A binder for the small ribosomal subunit protein bS6 from Bacillota has a mixed surface to cover. At this site, beta strands display greasy leucine and valine side chains among charged glutamates and arginines, while a neighboring loop offers a tyrosine ring and backbone hydrogen-bonding groups. The problem is to bury the hydrophobic parts without leaving the polar ones short of partners.

The target sequence: MRNYEALYIVRPELSEEEQQAVAKKFADIVAQNGGEVTKLDIWGKRRLAYEVKKLREGIYILMQFKAEARVAQEVERVMKITDEVIRQLVVRLEDDALLAGEEEEAPVEQGEPAAEEEQTVAAEE

The starting design, a 66-residue helical minibinder: GPPSSAESEEEREELFKLVANILLEMLGGPEEIEREMRERLGKVSDKDYEEAAKKFYVEMRRKAAQ

Modelled complex:
């Protein structure tokens, strides 16, 4: 399990109830797949220093969580196709002071993935 | 459709804006954040840009937490 942070911007016209529903949607994905949400914080509407998707405002939501990489990738994937989400940033936090915990695993004996070279898929469609 | 050079530049700019918006809001962004982003990400190839931007974000979050 690794520590992740997702910070995403949702449409500014969402009500508080809609904001909470969107945040719950992604938190549930983490929890239902064996992860743990460690922080969920709705910052409210902010004026954007730079326009994003032609919007000058947006609502920031922060979610920190522990999960396997596959779960973090699924969260990011679902965010990209969720209409209410304008943009998202999902990053892995390693030995960051933000989480105080550190889990380090020595590389396994095979440096090359057991999966074939064609397993790498760039989904740019 | 397949990405083009112009589309890749737009994706870079959108990701730059996203990271900048977040860091400035989160850390009370001084001009230093924007200047370092332009210097460090301006040299990165389109292919490596997203990873570099994420790495920069994590680095800045880590510095602020210390």
């Amino acid at each position: 399990m690794r520590n992740y942070e997702a910070l995403y911007i949702v449409r500014p016209e969402l009500s508080e109830e809609e904001q909470q529903a969107v945040a719950k949607k992604f938190a549930d994905i983490v929890a239902q797949n064996g992860g743990e949400v460690t922080k969920l914080d709705i910052w409210g509407k902010r004026r954007l220093a730079y326009e994003v998707k032609k919007l000058r405002e947006g609502i920031y939501i922060l979610m920190q969580f522990k999960a396997e990489a596959r779960v973090a990738q699924e969260v990011e994937r679902v965010m990209k196709i969720t209409d209410e989400v304008i943009r998202q940033l999902v990053v892995r936090l390693e030995d960051d002071a933000l989480l105080a915990g550190e889990e380090e695993e020595a590389p396994v004996e095979q440096g090359e993935p057991a999966a074939e070279e064609e397993q790498t898929v760039a989904a740019e469609e | 459709g397949p990405p083009s050079s112009a589309e890749s530049e737009e994706e870079r700019e959108e990701l730059f804006k996203l990271v900048a918006n977040i860091l400035l809001e989160m850390l009370g962004g001084p001009e230093e954040i924007e200047r370092e982003m332009r210097e460090r990400l301006g040299k990165v190839s389109d292919k490596d840009y997203e990873e570099a931007a994420k790495k920069f974000y994590v680095e800045m979050r880590r510095k602020a937490a210390q």

All structures and outcomes here are computed rather than measured, with each effect judged by comparing predicted interfaces. At the start, the binder's first helix reaches from target Arg87 and Leu89 to the Tyr50 loop, its second helix meets that loop, and its third lies over target Glu5 and Val91. Each variant makes one or more swaps in the best binder so far, called the parent, and is compared with it.

## Variant 1: positions 26 and 30

Swapped into the parent, Met26Arg/Pro30Arg is predicted to boost binding. In the first helix, Met26 rests against target Leu7 and Trp43. Arginine keeps the Trp43 contact and adds a salt bridge to target Glu5, while Arg30, in the second helix, only grazes the target's loop.

A long side chain with a positive tip plausibly suits a spot between an aromatic ring and an acid, though the two swaps share the credit. Both are carried forward.

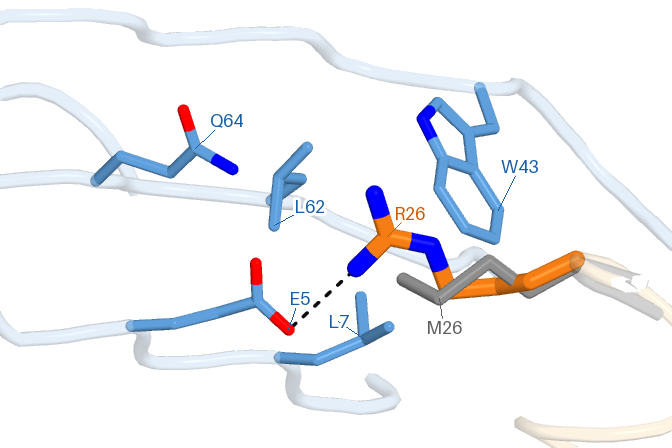
Met26Arg near target Glu5, Leu7 and Trp43, with the old side chain gray, the new one orange and target residues blue. In every panel, a dashed line is a polar contact in that particular model; the text follows the consensus of the predictions, so the two can differ.

## Variant 2: positions 18, 26 and 57

After Leu18Arg/Arg26Met/Tyr57Trp, the binder is expected to bind far more loosely. No reliable bound arrangement emerges, so the only clues are the old contacts: Leu18 with target Ile9, Arg87 and Gln88, and both Arg26 and Tyr57 with target Glu5. Putting a positive charge beside Arg87 while disturbing the partners of Glu5 may be too much at once. The parent stays.

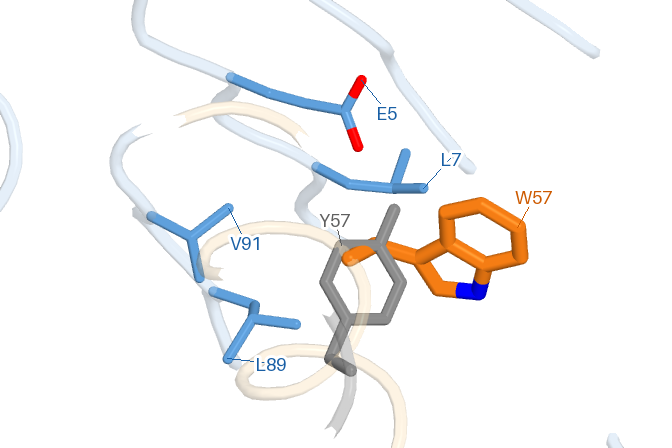
Tyr57Trp, laid onto the parent's pose, beside target Glu5, Leu7, Leu89 and Val91.

## Variant 3: positions 30 and 61

Arg30Trp/Arg61Lys gives a worse predicted binder. Tryptophan loses Arg30's light touch on target Ala49 and Tyr50. In the third helix, Lys61 retains the salt bridge to target Glu5 and also reaches Glu102. These contacts do not clearly explain the decline, and neither swap is kept.

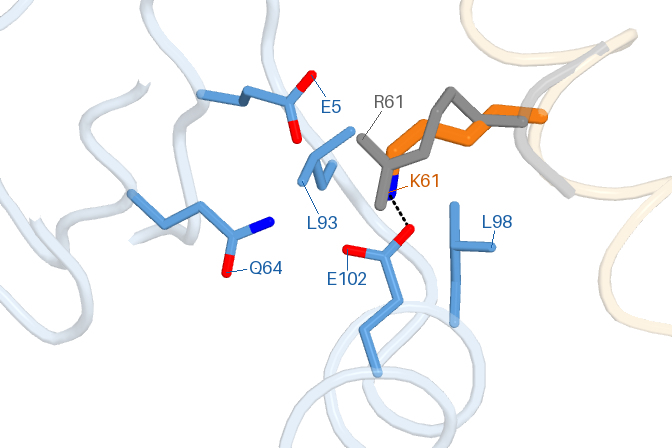
Arg61Lys with target Glu5, Leu93, Leu98 and Glu102.

## Variant 4: position 19

Following Val19Met, computed affinity decreases. The first-helix valine sits against target Leu89, whereas methionine finds no lasting contact. A compact, branched side chain seems to fit here better than a long, flexible one, and Val19 remains.

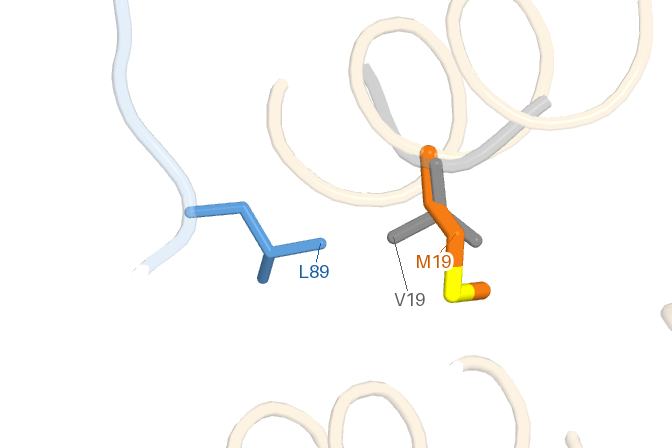
Val19Met beside target Leu89.

## Variant 5: positions 18 and 21

If the binder takes on Leu18Asp/Asn21Thr, its engagement with the target is expected to suffer. Asp18 forms a salt bridge with target Arg87 but gives up leucine's contacts with Ile9 and Gln88. Thr21 still meets target Leu48, yet loses asparagine's hydrogen bonds to the backbone of Ala49 and Tyr50, and binder Ala20 also parts from that tyrosine.

Threonine probably lacks the reach of asparagine's amide, and the new charge pair apparently cannot cover the combined losses. Both swaps are dropped.

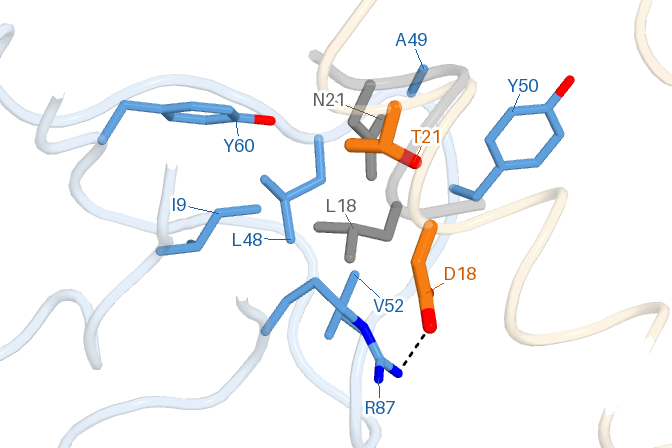
Leu18Asp/Asn21Thr among target Ile9, Leu48, Ala49, Tyr50 and Arg87.

## Variant 6: position 50

The sequence containing Glu50Thr is modelled to bind about as tightly as the parent. Glu50, on the binder's third helix, lies near the like charge of target Glu76, and threonine makes no persistent contact. The repulsion may cost little because binder Lys54 already pairs with Glu76. The parent is unchanged.

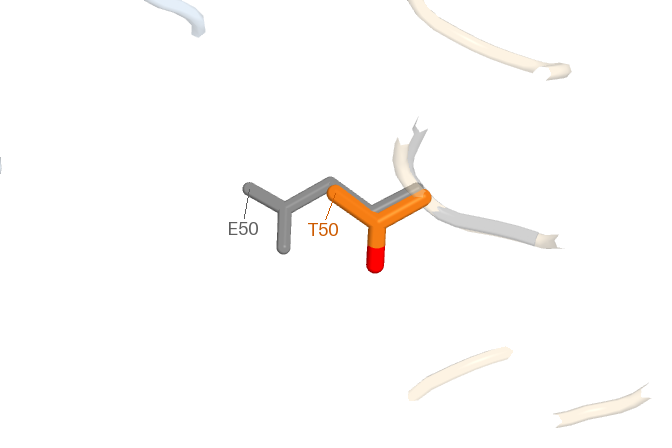
Glu50Thr, with the old binder laid onto the new pose and no target residue near enough to draw.

## Variant 7: position 15

Introduced into the parent, Leu15Met strengthens predicted binding. Leucine, on the first helix, only brushes target Arg87, while methionine brushes Leu89 too. Nearby, binder Glu14 gains a backbone hydrogen bond with Arg87, and Leu18 loses touch with target Ile9. The helix may settle a little differently, though such light contacts are a thin explanation. Met15 joins the parent.

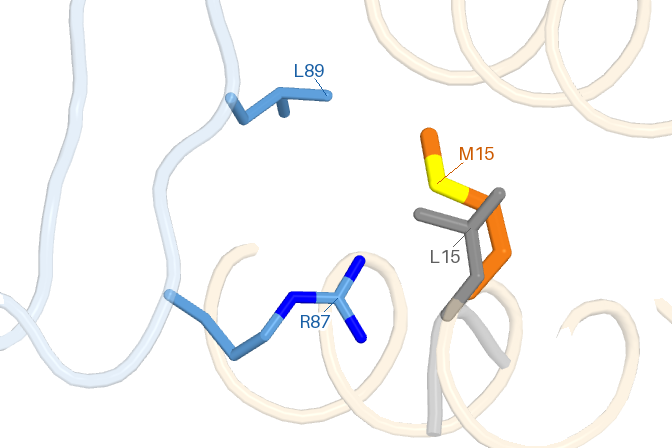
Leu15Met near target Arg87 and Leu89.

## Variant 8: positions 16, 17 and 25

After Phe16Tyr/Lys17Glu/Glu25Ala, the binder is expected to hold tighter. Positions 16 and 17 lean on target Tyr50 both before and after. Ala25 keeps contact with target Tyr60 but surrenders glutamate's contact with Trp43 and its salt bridge to Arg46. Elsewhere, binder Arg61 picks up target Leu93, and Glu14 loses its backbone hydrogen bond.

Alanine's preference for helices might help, but the contacts do not single out a cause. All three swaps go forward.

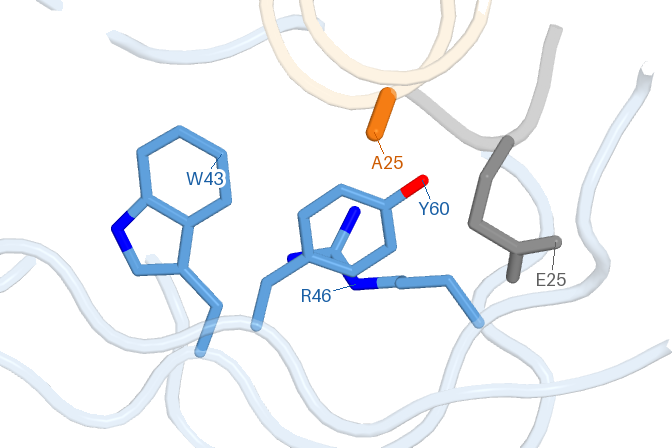
Glu25Ala with target Trp43, Arg46 and Tyr60.

## Variant 9: positions 24 and 27

Leu24Val/Leu27Tyr makes a better binder in the prediction. Leu24 only skims target Ala49, and neither new first-helix residue holds a contact of its own. However, binder Tyr16 now hydrogen-bonds to target Tyr50, and Arg30 settles against target Ala49, bonding to its backbone. The benefit may therefore be indirect, through a better fit around the loop. Both swaps are kept.

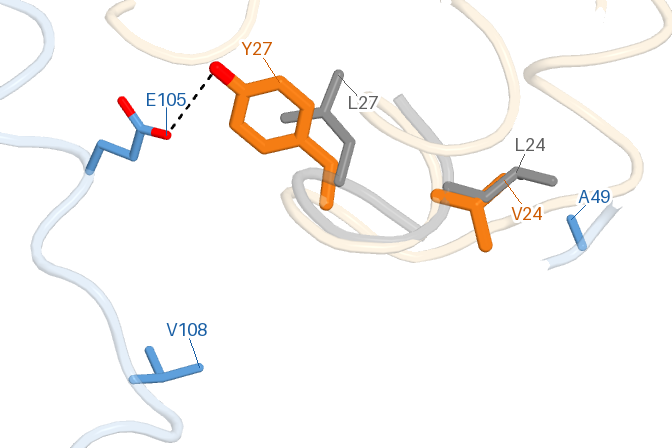
Leu24Val/Leu27Tyr with target Ala49, Glu105 and Val108.

## Variant 10: positions 22 and 26

With Ile22Leu/Arg26Met, modelled affinity falls. Leu22 adds target Ile9 and Tyr60 to isoleucine's contacts with Leu7 and Leu89, while Met26 exchanges the Glu5 salt bridge for contact with Leu7. The binder shifts, breaking the links from its Lys54 to target Glu76 and its Tyr16 hydroxyl to target Tyr50.

Extra hydrophobic contact seems a poor trade for these polar pairings, although neither swap is isolated. The parent stands.

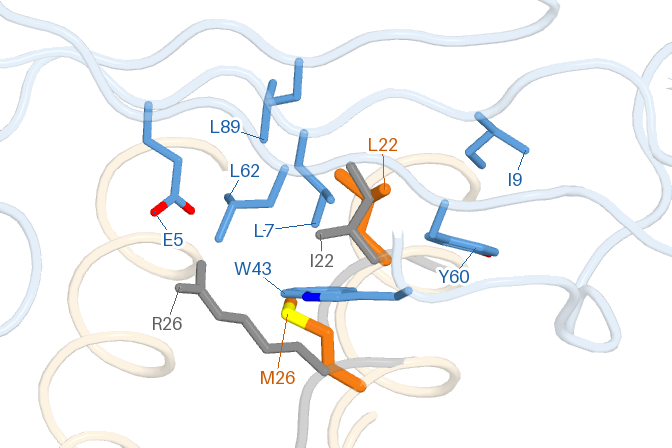
Ile22Leu/Arg26Met among target Glu5, Leu7, Ile9, Trp43, Tyr60 and Leu89.

## Variant 11: position 61

If the binder takes on Arg61Lys alone, its engagement is predicted to be preserved. Lysine keeps arginine's salt bridge to target Glu5 and contact with Leu93, and also pairs with Glu102. Either positive residue appears to serve, which casts suspicion on Arg30Trp in variant 3, though that parent was different. Arg61 stays.

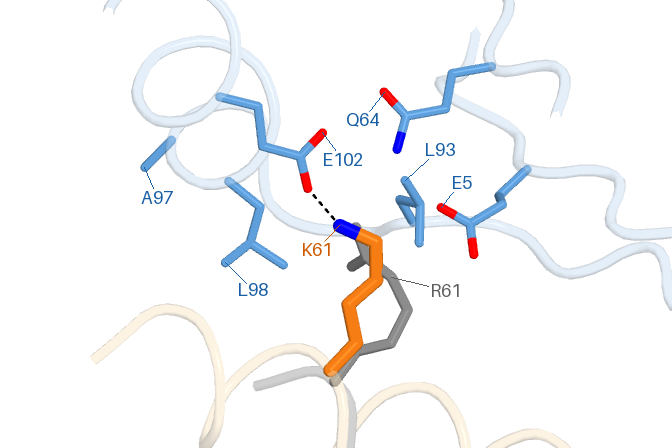
Arg61Lys near target Glu5, Leu93 and Glu102.

## Variant 12: positions 14 and 17

The sequence containing Glu14Gln/Glu17Lys binds with about the same computed tightness. Gln14 turns a faint contact with target Arg87 into a hydrogen bond, and position 17 lies against target Tyr50 with either charge. That contact probably uses the hydrocarbon stem common to glutamate and lysine. Neither swap is adopted.

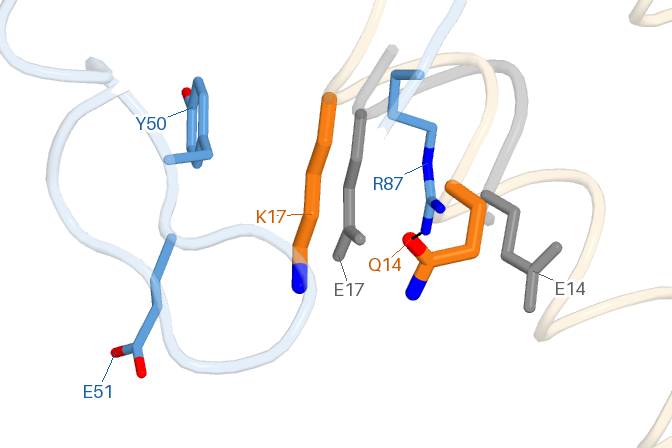
Glu14Gln/Glu17Lys with target Tyr50, Glu51 and Arg87.

## Variant 13: position 10

Placed in the parent, Glu10Arg does not appreciably alter predicted binding. Neither side chain has a steady target partner from this early part of the first helix, which is presumably why reversing the charge matters so little. Glu10 remains.

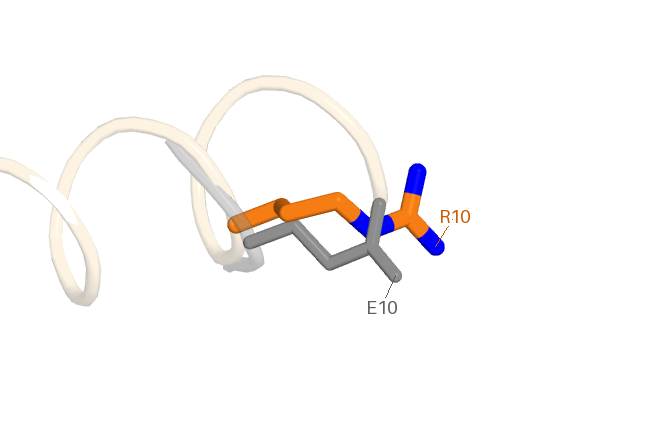
Glu10Arg, with no target residue close enough to show.

## Variant 14: position 20

After Ala20Val, the binder is expected to bind much as before. Both residues touch target Tyr50, although binder Tyr16 loses its hydrogen bond to that tyrosine. There seems to be room for a slightly larger side chain but no net reward, so Ala20 stays.

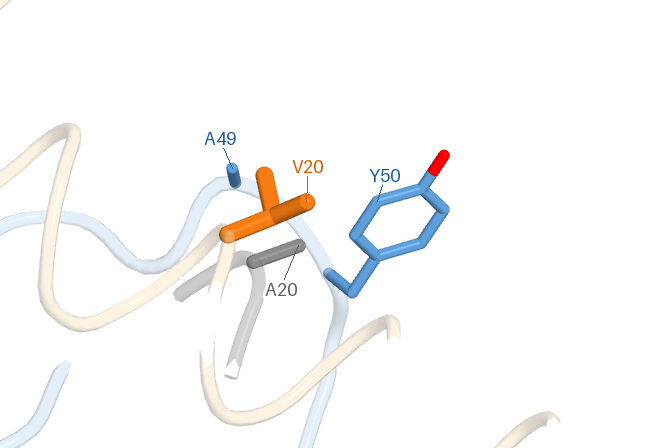
Ala20Val beside target Ala49 and Tyr50.

## Variant 15: position 18

Leu18Met yields a weaker predicted binder. Both side chains lie along target Arg87, Gln88 and Leu89, so the contacts alone do not explain it. Branched leucine may fill the space more snugly and lose less freedom on binding. It is retained.

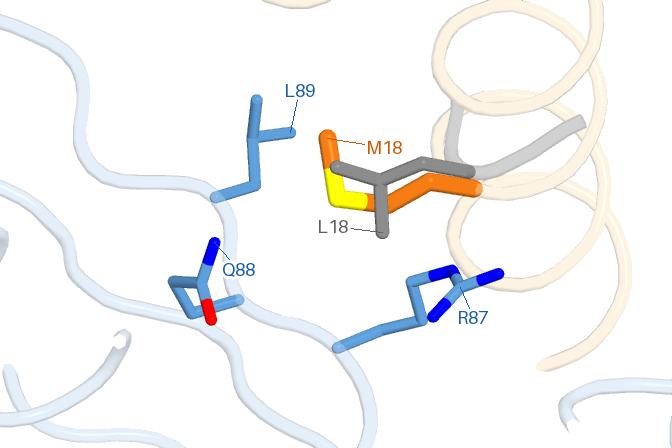
Leu18Met against target Arg87, Gln88 and Leu89.

## Variant 16: position 16

Following Tyr16Phe, computed affinity is maintained. Removing the hydroxyl removes the hydrogen bond to target Tyr50, but the ring contact persists. As in variant 14, that bond looks dispensable. The parent keeps Tyr16.

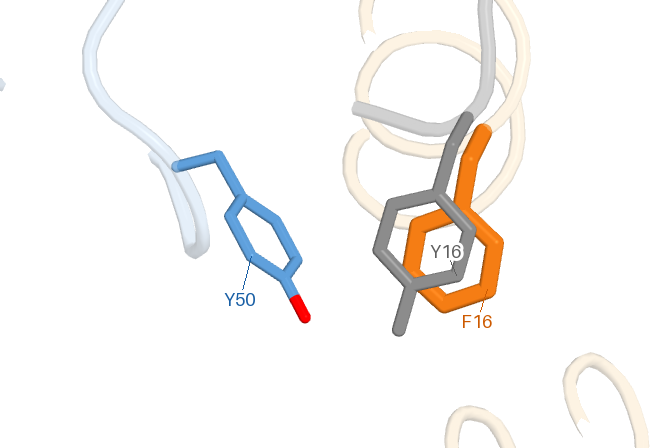
Tyr16Phe next to target Tyr50.

## Variant 17: position 62

If the binder takes on Arg62Leu, its hold is expected to stay about the same. Near the end of the third helix, arginine just reaches target Glu94, whereas leucine nestles against Asp95 and Leu98. Meanwhile binder Arg61 loses its close packing with target Glu5 and Leu93, so gain and loss may cancel. The swap is set aside.

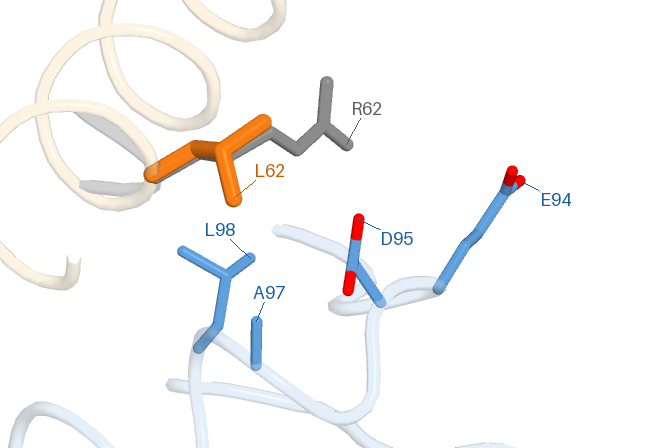
Arg62Leu near target Glu94, Asp95 and Leu98.

## Variant 18: position 17

The sequence containing Glu17Trp is predicted to bind far more loosely. Tryptophan still touches target Tyr50, but binder Tyr16 loses its contact with that residue altogether, and Arg30 loses its hydrogen bond to the target's Ala49 backbone. The bulky ring probably crowds the arrangement around the loop. Glu17 stays.

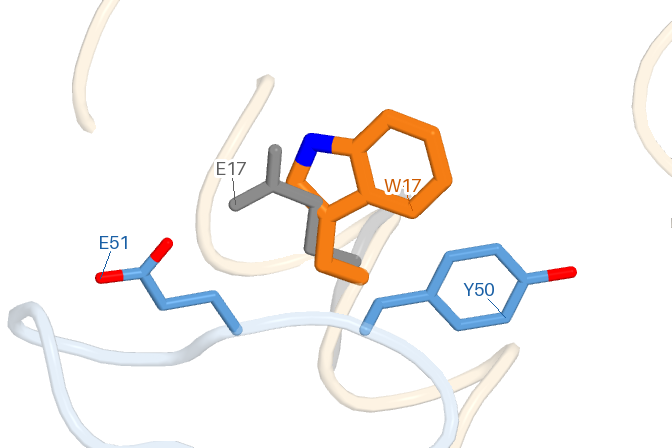
Glu17Trp beside target Tyr50 and Glu51.

## What this target wants

The best design overall is variant 9, which carries Leu15Met/Phe16Tyr/Lys17Glu/Leu24Val/Glu25Ala/Met26Arg/Leu27Tyr/Pro30Arg. Its interface is confidently modelled, and its predicted binding is far better than the starting design's.

Its sequence: GPPSSAESEEEREEMYELVANILVARYGGREEIEREMRERLGKVSDKDYEEAAKKFYVEMRRKAAQ

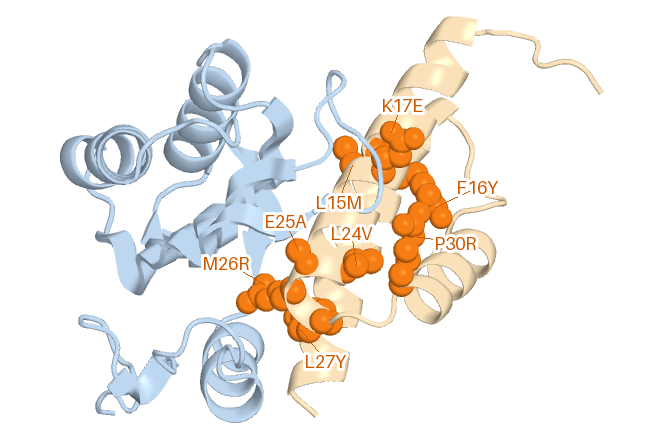
The whole final complex, with the target pale blue, the binder pale orange and side chains that differ from the start as orange spheres.

Over the target's strands, the predictions favor branched hydrophobic side chains at binder positions 18, 19 and 22, with methionine preferred to leucine at the more peripheral position 15. Around target Glu5 they favor positive and hydrogen-bonding partners: Arg26, Tyr57, and arginine or lysine at 61. Binder Lys54 and Val58 cover target Val91, with Lys54 also pairing with Glu76, though neither is varied here.

At the target's Tyr50 loop, the favored arrangement has binder Asn21 and Arg30 bonding to the backbone, an aromatic ring at 16, a slender side chain at 17 and a small one at 20.

The predictions argue against tryptophan at 17 and methionine at 18 or 19. Less directly, since those swaps come in groups, they discourage a charge at 18, threonine at 21 and giving up the arginine at 26 or 30. An added salt bridge or hydrogen bond does not reliably improve predicted binding, so each swap is best judged together with what its neighbors gain or lose.